# Changes to a nanobody against a Rhizobium BON domain-containing protein

The target was a BON domain-containing protein from Rhizobium.

Target sequence: MVFKERTFFGTDPGDVAADQPADLEARVADTLAAMRDIEASDVSVVSRGNTIVLSGFIGSPDEADRAVEAAKSVEGVNEVVNQLTIPEMRN

Starting nanobody, numbered sequentially along the chain: DVQLVESGGGLVQPGGSLRLSCAYSGSISSFVFQDWYRQAPGKERELVAGILNNPNTPADSTNYADSVKGRFTISRDSAKNTVYLQMNSLKPEDTAVYYCNANDFPGGEEYDYWGQGTQVTVSS

This is the structural model for those sequences.
């Protein structure tokens, strides 16, 4: 990698319209953190435009499905890409 | 380790065309985002065009900045491990260094790759 750059669409910390990617990322993260039926502490939320990528670790496929659906429900999200890993799945 | 190399930049008259290439050192098919950005002197880098590869959907999607929509086309050739940006009807305001970018999430961790850039100059 020749150089690294962060995506910067605004970083207004408060009362921000949903047209800012950093604001969208935070709102999705807050939504996941508030859910009682998933453990989101190891989930990362990355946005590019109106697309959300969920990455990191989650406890089960059912939890991953719930996280994806919750992210899709956030205003301003057009598409969610599931990149979550489920450690130590047993068949 | 993936390296991205841009080529195809140059000097062109207004109304002209150029095709930029972004060659990948490895397989191109695993990346979630494959984008072109540009940066003019004294300005912030801006997204120009992008390909989204969502493994949960049957087809990739593309998006464009409003300022280039209808004039620029992004495409990908997996056999050549290359992403292209076809730029038509070029204007002086398209003058910038153009960078290709790729983003992947192996093992749940984000990896962000950038080329070194190629200069495009549209002379008035």
């Amino acid at each position: 990698m020749v150089f690294k750059e962060r995506t910067f669409f605004g970083t207004d910390p408060g009362d921000v319209a949903a047209d800012q990617p950093a604001d969208l990322e935070a709102r999705v993260a807050d939504t996941l953190a508030a859910m009682r039926d998933i453990e989101a502490s190891d989930v990362s939320v990355v946005s590019r435009g109106n697309t959300i990528v969920l990455s990191g670790f989650i406890g089960s496929p059912d939890e991953a499905d719930r996280a994806v659906e919750a992210a899709k429900s956030v205003e301003g999200v057009n598409e969610v890409v599931n990149q979550l890993t489920i450690p130590e799945m047993r068949n | 380790d993936v390296q991205l190399v841009e080529s195809g930049g140059g000097l062109v008259q207004p109304g002209g065309s150029l095709r930029l290439s972004c060659a990948y050192s490895g397989s191109i098919s695993s990346f979630v985002f494959q984008d072109w950005y540009r940066q003019a002197p004294g300005k912030e880098r801006e997204l120009v065009a992008g390909i989204l590869n969502n493994p949960n959907t049957p087809a990739d999607s593309t998006n464009y900045a409003d300022s280039v929509k209808g004039r620029f086309t992004i495409s990908r050739d997996s056999a050549k491990n290359t992403v292209y940006l076809q730029m038509n009807s070029l204007k002086p305001e398209d003058t910038a260094v153009y960078y290709c970018n790729a983003n992947d999430f192996p093992g749940g961790e984000e990896y962000d790759y950038w080329g070194q850039g190629t200069q495009v100059t549209v002379s008035s």

All structures and binding effects described here came from computational prediction, and none was measured.

## F105P

F105P, in the binder's CDR3, made the modelled interaction much weaker than that of the starting design. F105 had rested against target V46, V53, S55 and Q83, whereas the variant could not be placed reliably. Proline removed a broad aromatic surface and restricted the backbone, and either effect could have unseated the loop.

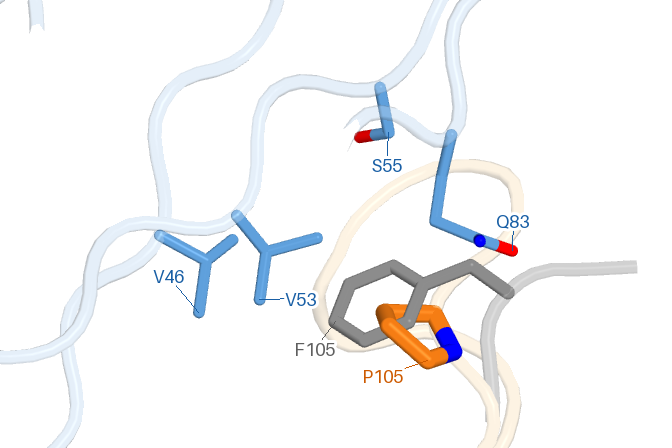
F105P laid onto the earlier pose, with the old side chain in gray, the new one in orange, and target V46, V53, S55 and Q83 in blue. The close-ups each come from a single predicted structure, whose polar contacts are dashed; the description keeps to bonds found in a majority of the models.

## V32N and N101L

With V32N in CDR1 and N101L in CDR3, the modelled interaction weakened sharply. V32 had packed against target V81 and Q83, and N101 had hydrogen-bonded to target R48. No dependable pose emerged. One change made a packing residue polar and the other removed a hydrogen-bonding group, so either could have been responsible.

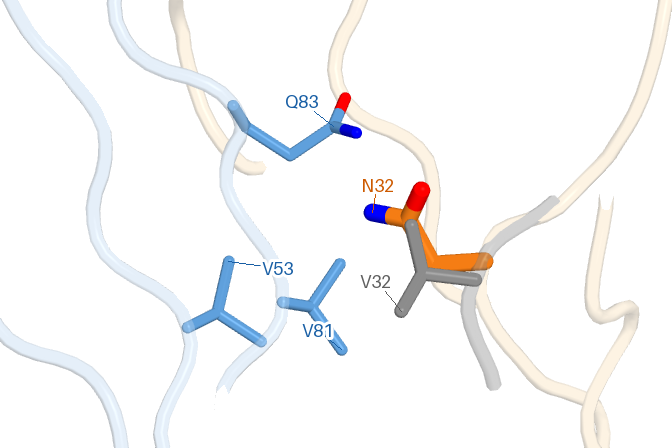
V32N laid onto the earlier pose, beside target V53, V81 and Q83.

## L52D and E110D

Combining L52D in CDR2 with E110D in CDR3 gave a weaker modelled interaction. L52 had lain against target T51 and E79, and E110 against target V46. The variant's placement was uncertain. D52 may have been repelled by target E79, while the shorter D110 may have lacked the reach to pack.

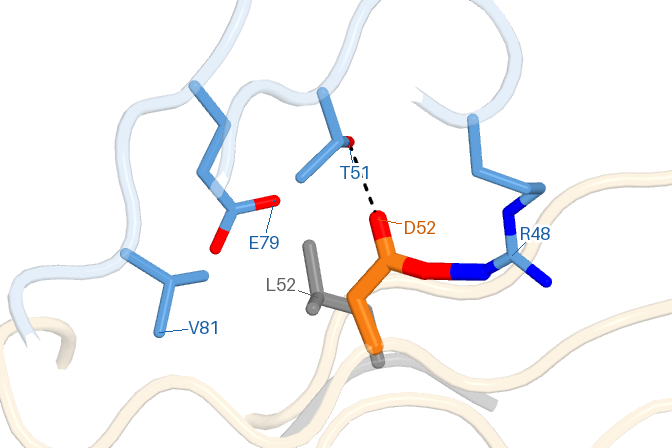
L52D with target R48, T51, E79 and V81.

## G108R and Y113P

The CDR3 changes G108R and Y113P left the modelled interaction far weaker. The backbone of G108 had hydrogen-bonded to target S55 and G56, while Y113 had no consistent contact. The variant found no convincing pose. Replacing flexible glycine and introducing rigid proline could each have distorted the loop.

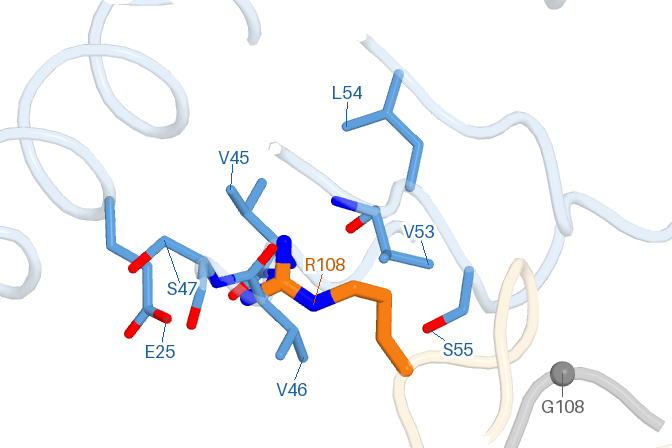
G108R laid onto the earlier pose, among target residues including V46, V53 and S55.

## Y113S

Y113S alone greatly weakened the modelled interaction. The variant could not be positioned with confidence, although Y113 had made no lasting contact with the target, so the contacts did not explain the loss. The tyrosine may have supported CDR3 from within the binder, and its removal might also have accounted for the preceding result.

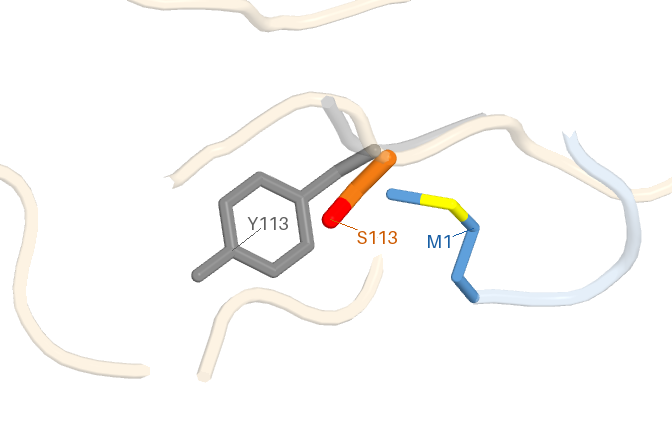
Y113S laid onto the earlier pose, with target M1.

## F33L and G108N

The modelled interaction became weaker when F33L in CDR1 accompanied G108N in CDR3. F33 had packed against target R48, T51 and V53, and G108 had made backbone hydrogen bonds to target S55 and G56. No reliable pose remained. Leucine may have covered less surface than the ring, or asparagine may have hindered the backbone's close approach.

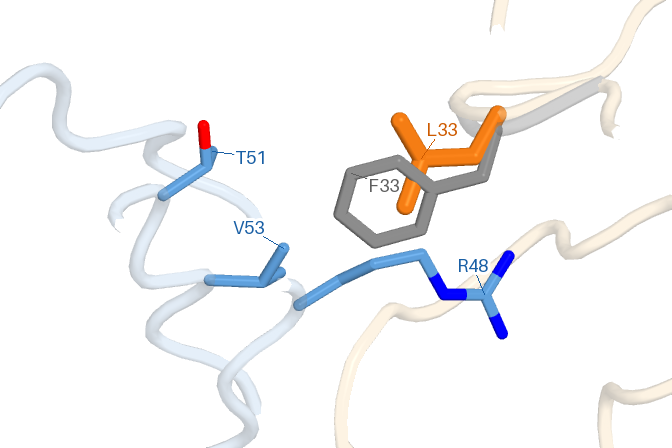
F33L laid onto the earlier pose, beside target R48, T51 and V53.

## N54E and T57S

Two CDR2 changes, N54E and T57S, weakened the modelled interaction, and the starting design remained the best design so far. N54 had hydrogen-bonded to target E79 and the V80 backbone while packing against E79 and V81; T57 had only grazed E79. The new pose was uncertain, but exchanging an amide donor for a negative charge beside target E79 was a plausible cause.

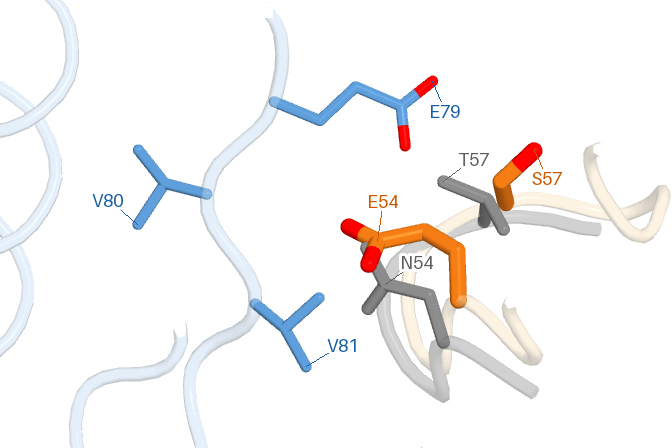
N54E and T57S with target E79, V80 and V81.

## T57K and N103Q

T57K in CDR2 and N103Q in CDR3 strengthened the modelled interaction, and both were carried forward. K57 packed against target E79, which threonine had only brushed, plausibly helped by its length and positive charge. Q103 had no stable contact, whereas N103 had lightly touched target R48.

The binder also shifted. D104 and the backbone of F105 gained hydrogen bonds to target Q83, while F105 stopped packing against that residue, G108 lost its bond to target G56, and E110 no longer packed against target V46. The gain could not be assigned to either change alone.

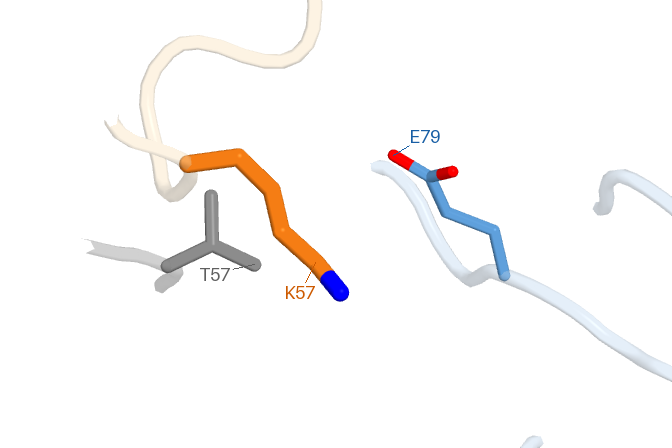
T57K beside target E79.

## F33Y and G50R

Adding F33Y in CDR1 and G50R in CDR2 made the modelled interaction much weaker than in the best design so far. F33 had rested against target R48 and V53, and G50 had lain just within reach of R48. The variant had no trustworthy pose. Arginine may have crowded and repelled target R48, or the tyrosine hydroxyl may have fitted poorly.

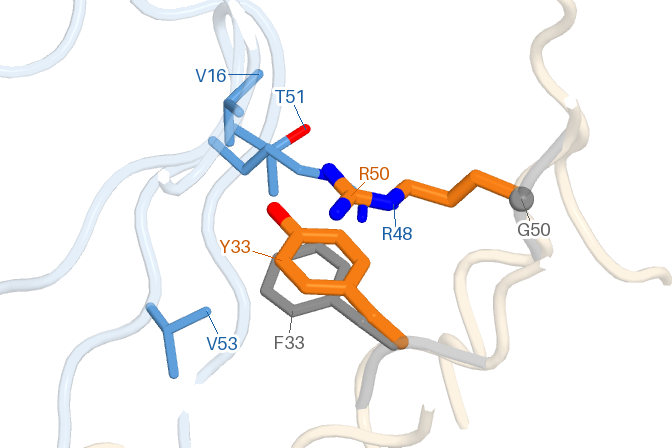
F33Y and G50R laid onto the earlier pose, with target V16, R48, T51 and V53.

## Q34V and D104T

A weaker modelled interaction followed from Q34V in CDR1 and D104T in CDR3. Position 34 had no regular target contact before or after, and T104 kept the hydrogen bond to target Q83. The pose shifted, adding packing between binder V32 and target V53 and a salt bridge between binder D35 and target R6. These contacts left the decline unexplained.

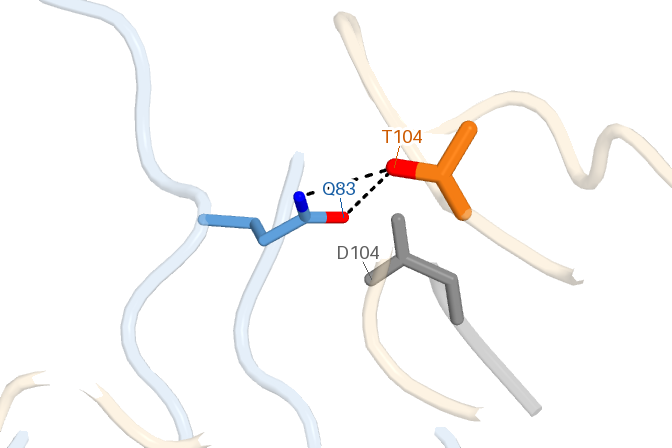
D104T beside target Q83.

## D35K and P106L

D35K in CDR1, together with P106L in CDR3, weakened the modelled interaction severely. D35 had formed a salt bridge with target R48, and P106 had skimmed target Q83. No credible pose was obtained. Lysine probably turned attraction into repulsion, although losing proline could also have loosened CDR3.

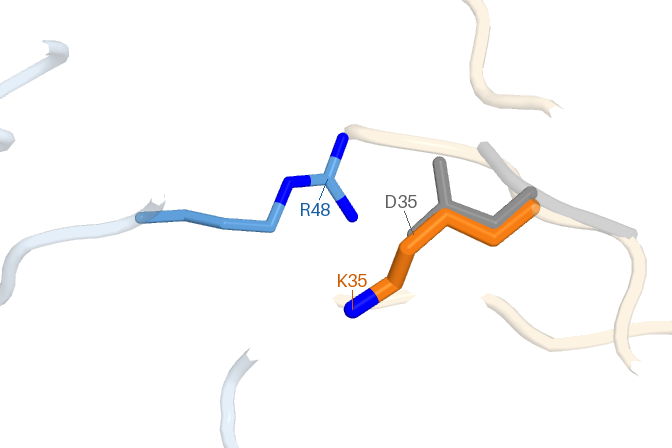
D35K laid onto the earlier pose, beside target R48.

## E109G

After E109G in CDR3, the modelled interaction was essentially unchanged, and the change was not kept. The pose moved, but neither glutamate nor glycine made a persistent target contact, suggesting that this side chain contributed little.

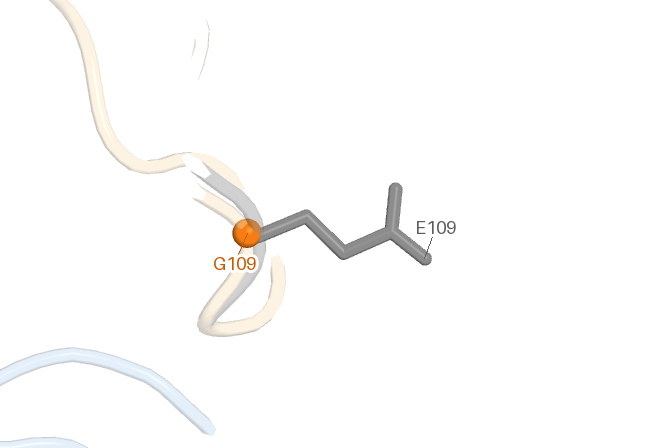
E109G, with no target residue near enough to draw.

## N56D

The single CDR2 change N56D made the modelled interaction stronger and joined T57K and N103Q in the best design so far. Both asparagine and aspartate touched target N82 only marginally, so the local contact offered no explanation. The binder shifted, however, and its Q103 gained a hydrogen bond to target R48, which suggested an indirect benefit.

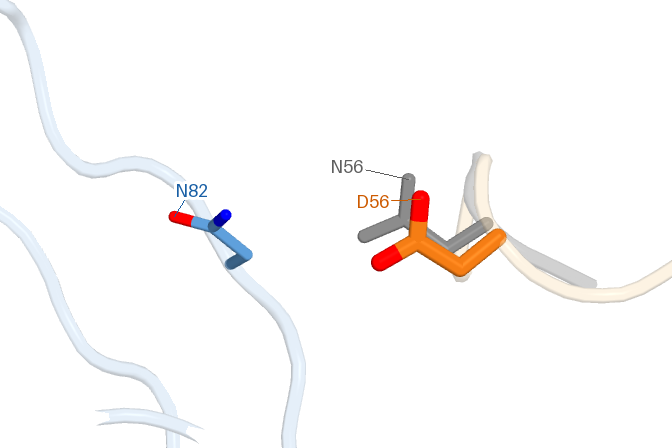
N56D beside target N82.

## S30N and N53H

With S30N in CDR1 and N53H in CDR2, the modelled interaction grew stronger, and both changes were retained. Position 30 lost its faint contact with target Q83, while H53, like N53, merely grazed target V81. Neither contact accounted for the gain, which may have arisen from the accompanying shift in pose.

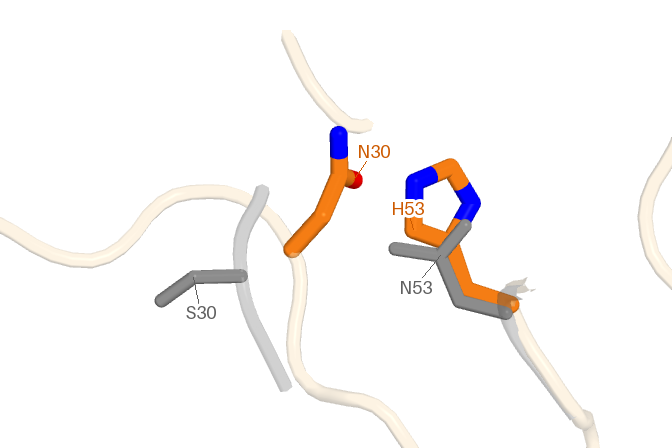
N53H and S30N, with the old binder laid onto the new pose and no target residue near enough to draw.

## F33H and G50N

The variant carrying F33H in CDR1 and G50N in CDR2 had a far weaker modelled interaction. F33 had packed against target F9, R48 and V53, with G50 lightly touching F9. The variant's position could not be established. The smaller, more polar histidine may have suited this patch poorly, and, as with G50R, there may have been little room for a side chain at position 50.

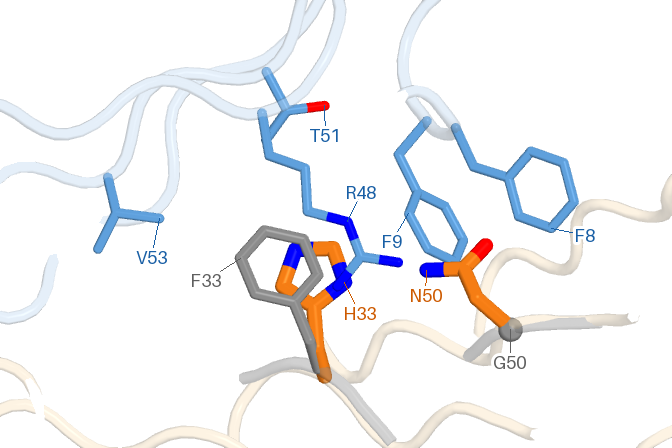
F33H and G50N laid onto the earlier pose, with target F8, F9, R48, T51 and V53.

## N101D and F105D

The modelled interaction became much weaker with N101D and F105D in CDR3. N101 had hydrogen-bonded to target R6, while F105 had covered target V46 and V53 and bonded to Q83 through its backbone. No reliable pose resulted. Placing a charge against two valines was probably costly, consistent with the loss of the ring in F105P, though N101D may have contributed.

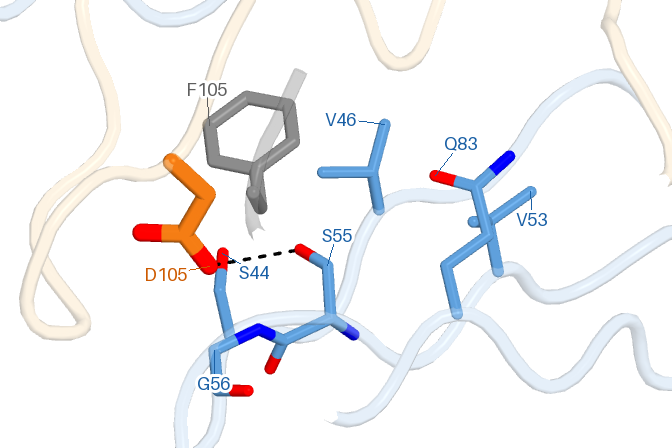
F105D among target residues including V46, V53, S55 and Q83.

## D35Q and P106Y

Pairing D35Q in CDR1 with P106Y in CDR3 weakened the modelled interaction. Neutral Q35 lost the salt bridge to target R48 and only brushed target T7 and F8, while Y106 lost proline's slight contact with target Q83. Binder D104 and F105 also lost their hydrogen bonds to Q83. A new salt bridge from binder E110 to target R48 apparently did not compensate.

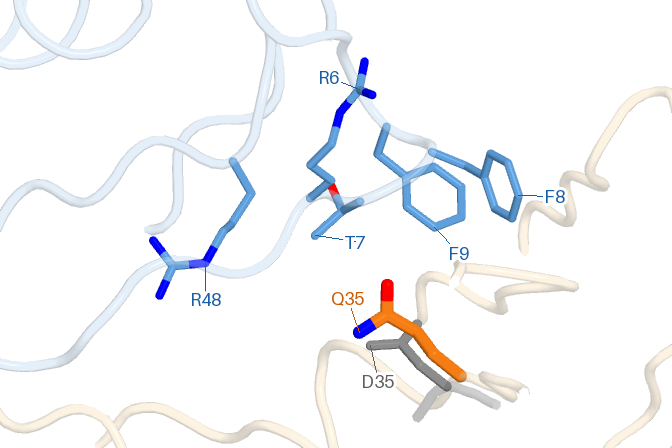
D35Q with target R6, T7, F8, F9 and R48.

## K57N and Q103E

K57N in CDR2 and Q103E in CDR3 produced a weaker modelled interaction. N57 hydrogen-bonded to target E79, which K57 by then only grazed. E103 formed a salt bridge with target R48 in place of the glutamine's hydrogen bond and packing with target R6. Binder D104 and F105 again lost their bonds to target Q83, and these losses may have outweighed the new polar contacts.

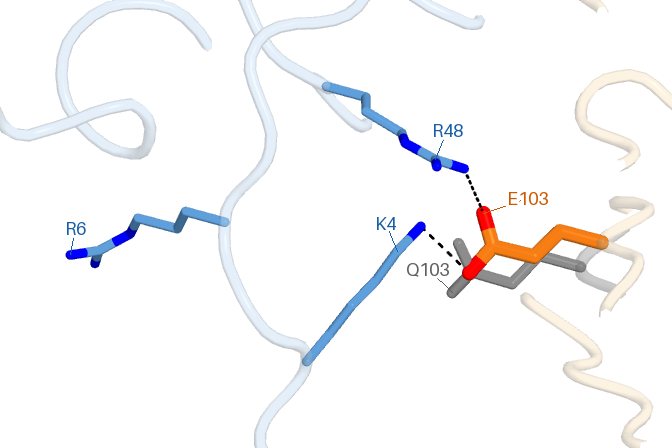
Q103E with target K4, R6 and R48.

## The design with S30N, N53H, N56D, T57K and N103Q

The best design overall carried these five changes. Its modelled interaction was much stronger than that of the starting design, and its interface was predicted with moderate confidence.

Final sequence: DVQLVESGGGLVQPGGSLRLSCAYSGSISNFVFQDWYRQAPGKERELVAGILHNPDKPADSTNYADSVKGRFTISRDSAKNTVYLQMNSLKPEDTAVYYCNAQDFPGGEEYDYWGQGTQVTVSS

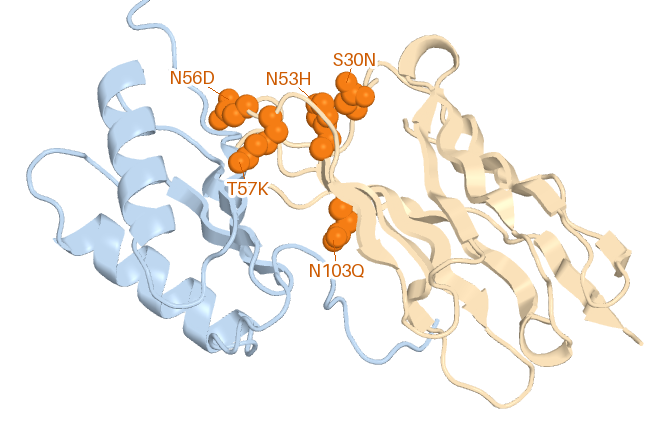
The final complex, with the target in pale blue, the binder in pale orange, and side chains that differ from the start as orange spheres.

## What the predictions favored

The predictions favored phenylalanine at binder position 105, against target V46 and V53, and at 33, against target F9, R48 and V53, although F33 was never changed alone. Nonpolar binder residues extended this packing: V32 against target V81 and Q83, L52 against F9 and T51, and framework L47 against F8. Framework N63 also lay against target F8 and F9.

Around these, the favored design matched the target's polar groups. An acid at binder position 35 paired with target R48, and an amide at 54 bonded to target E79 and the V80 backbone. Binder Y37, N101, Q103 and D112 engaged target R6, while D104 and the F105 backbone held target Q83. Aspartate was preferred at 56, apparently indirectly; K57 with Q103, and N30 with H53, were supported only as pairs.

The predictions argued against removing the ring at binder position 105 or 113, even though Y113 made no consistent target contact. Paired changes also cautioned against neutralizing or reversing D35, placing acids at 52 or 54 near target E79, and enlarging G50 or G108. New salt bridges did not by themselves ensure a stronger modelled interaction.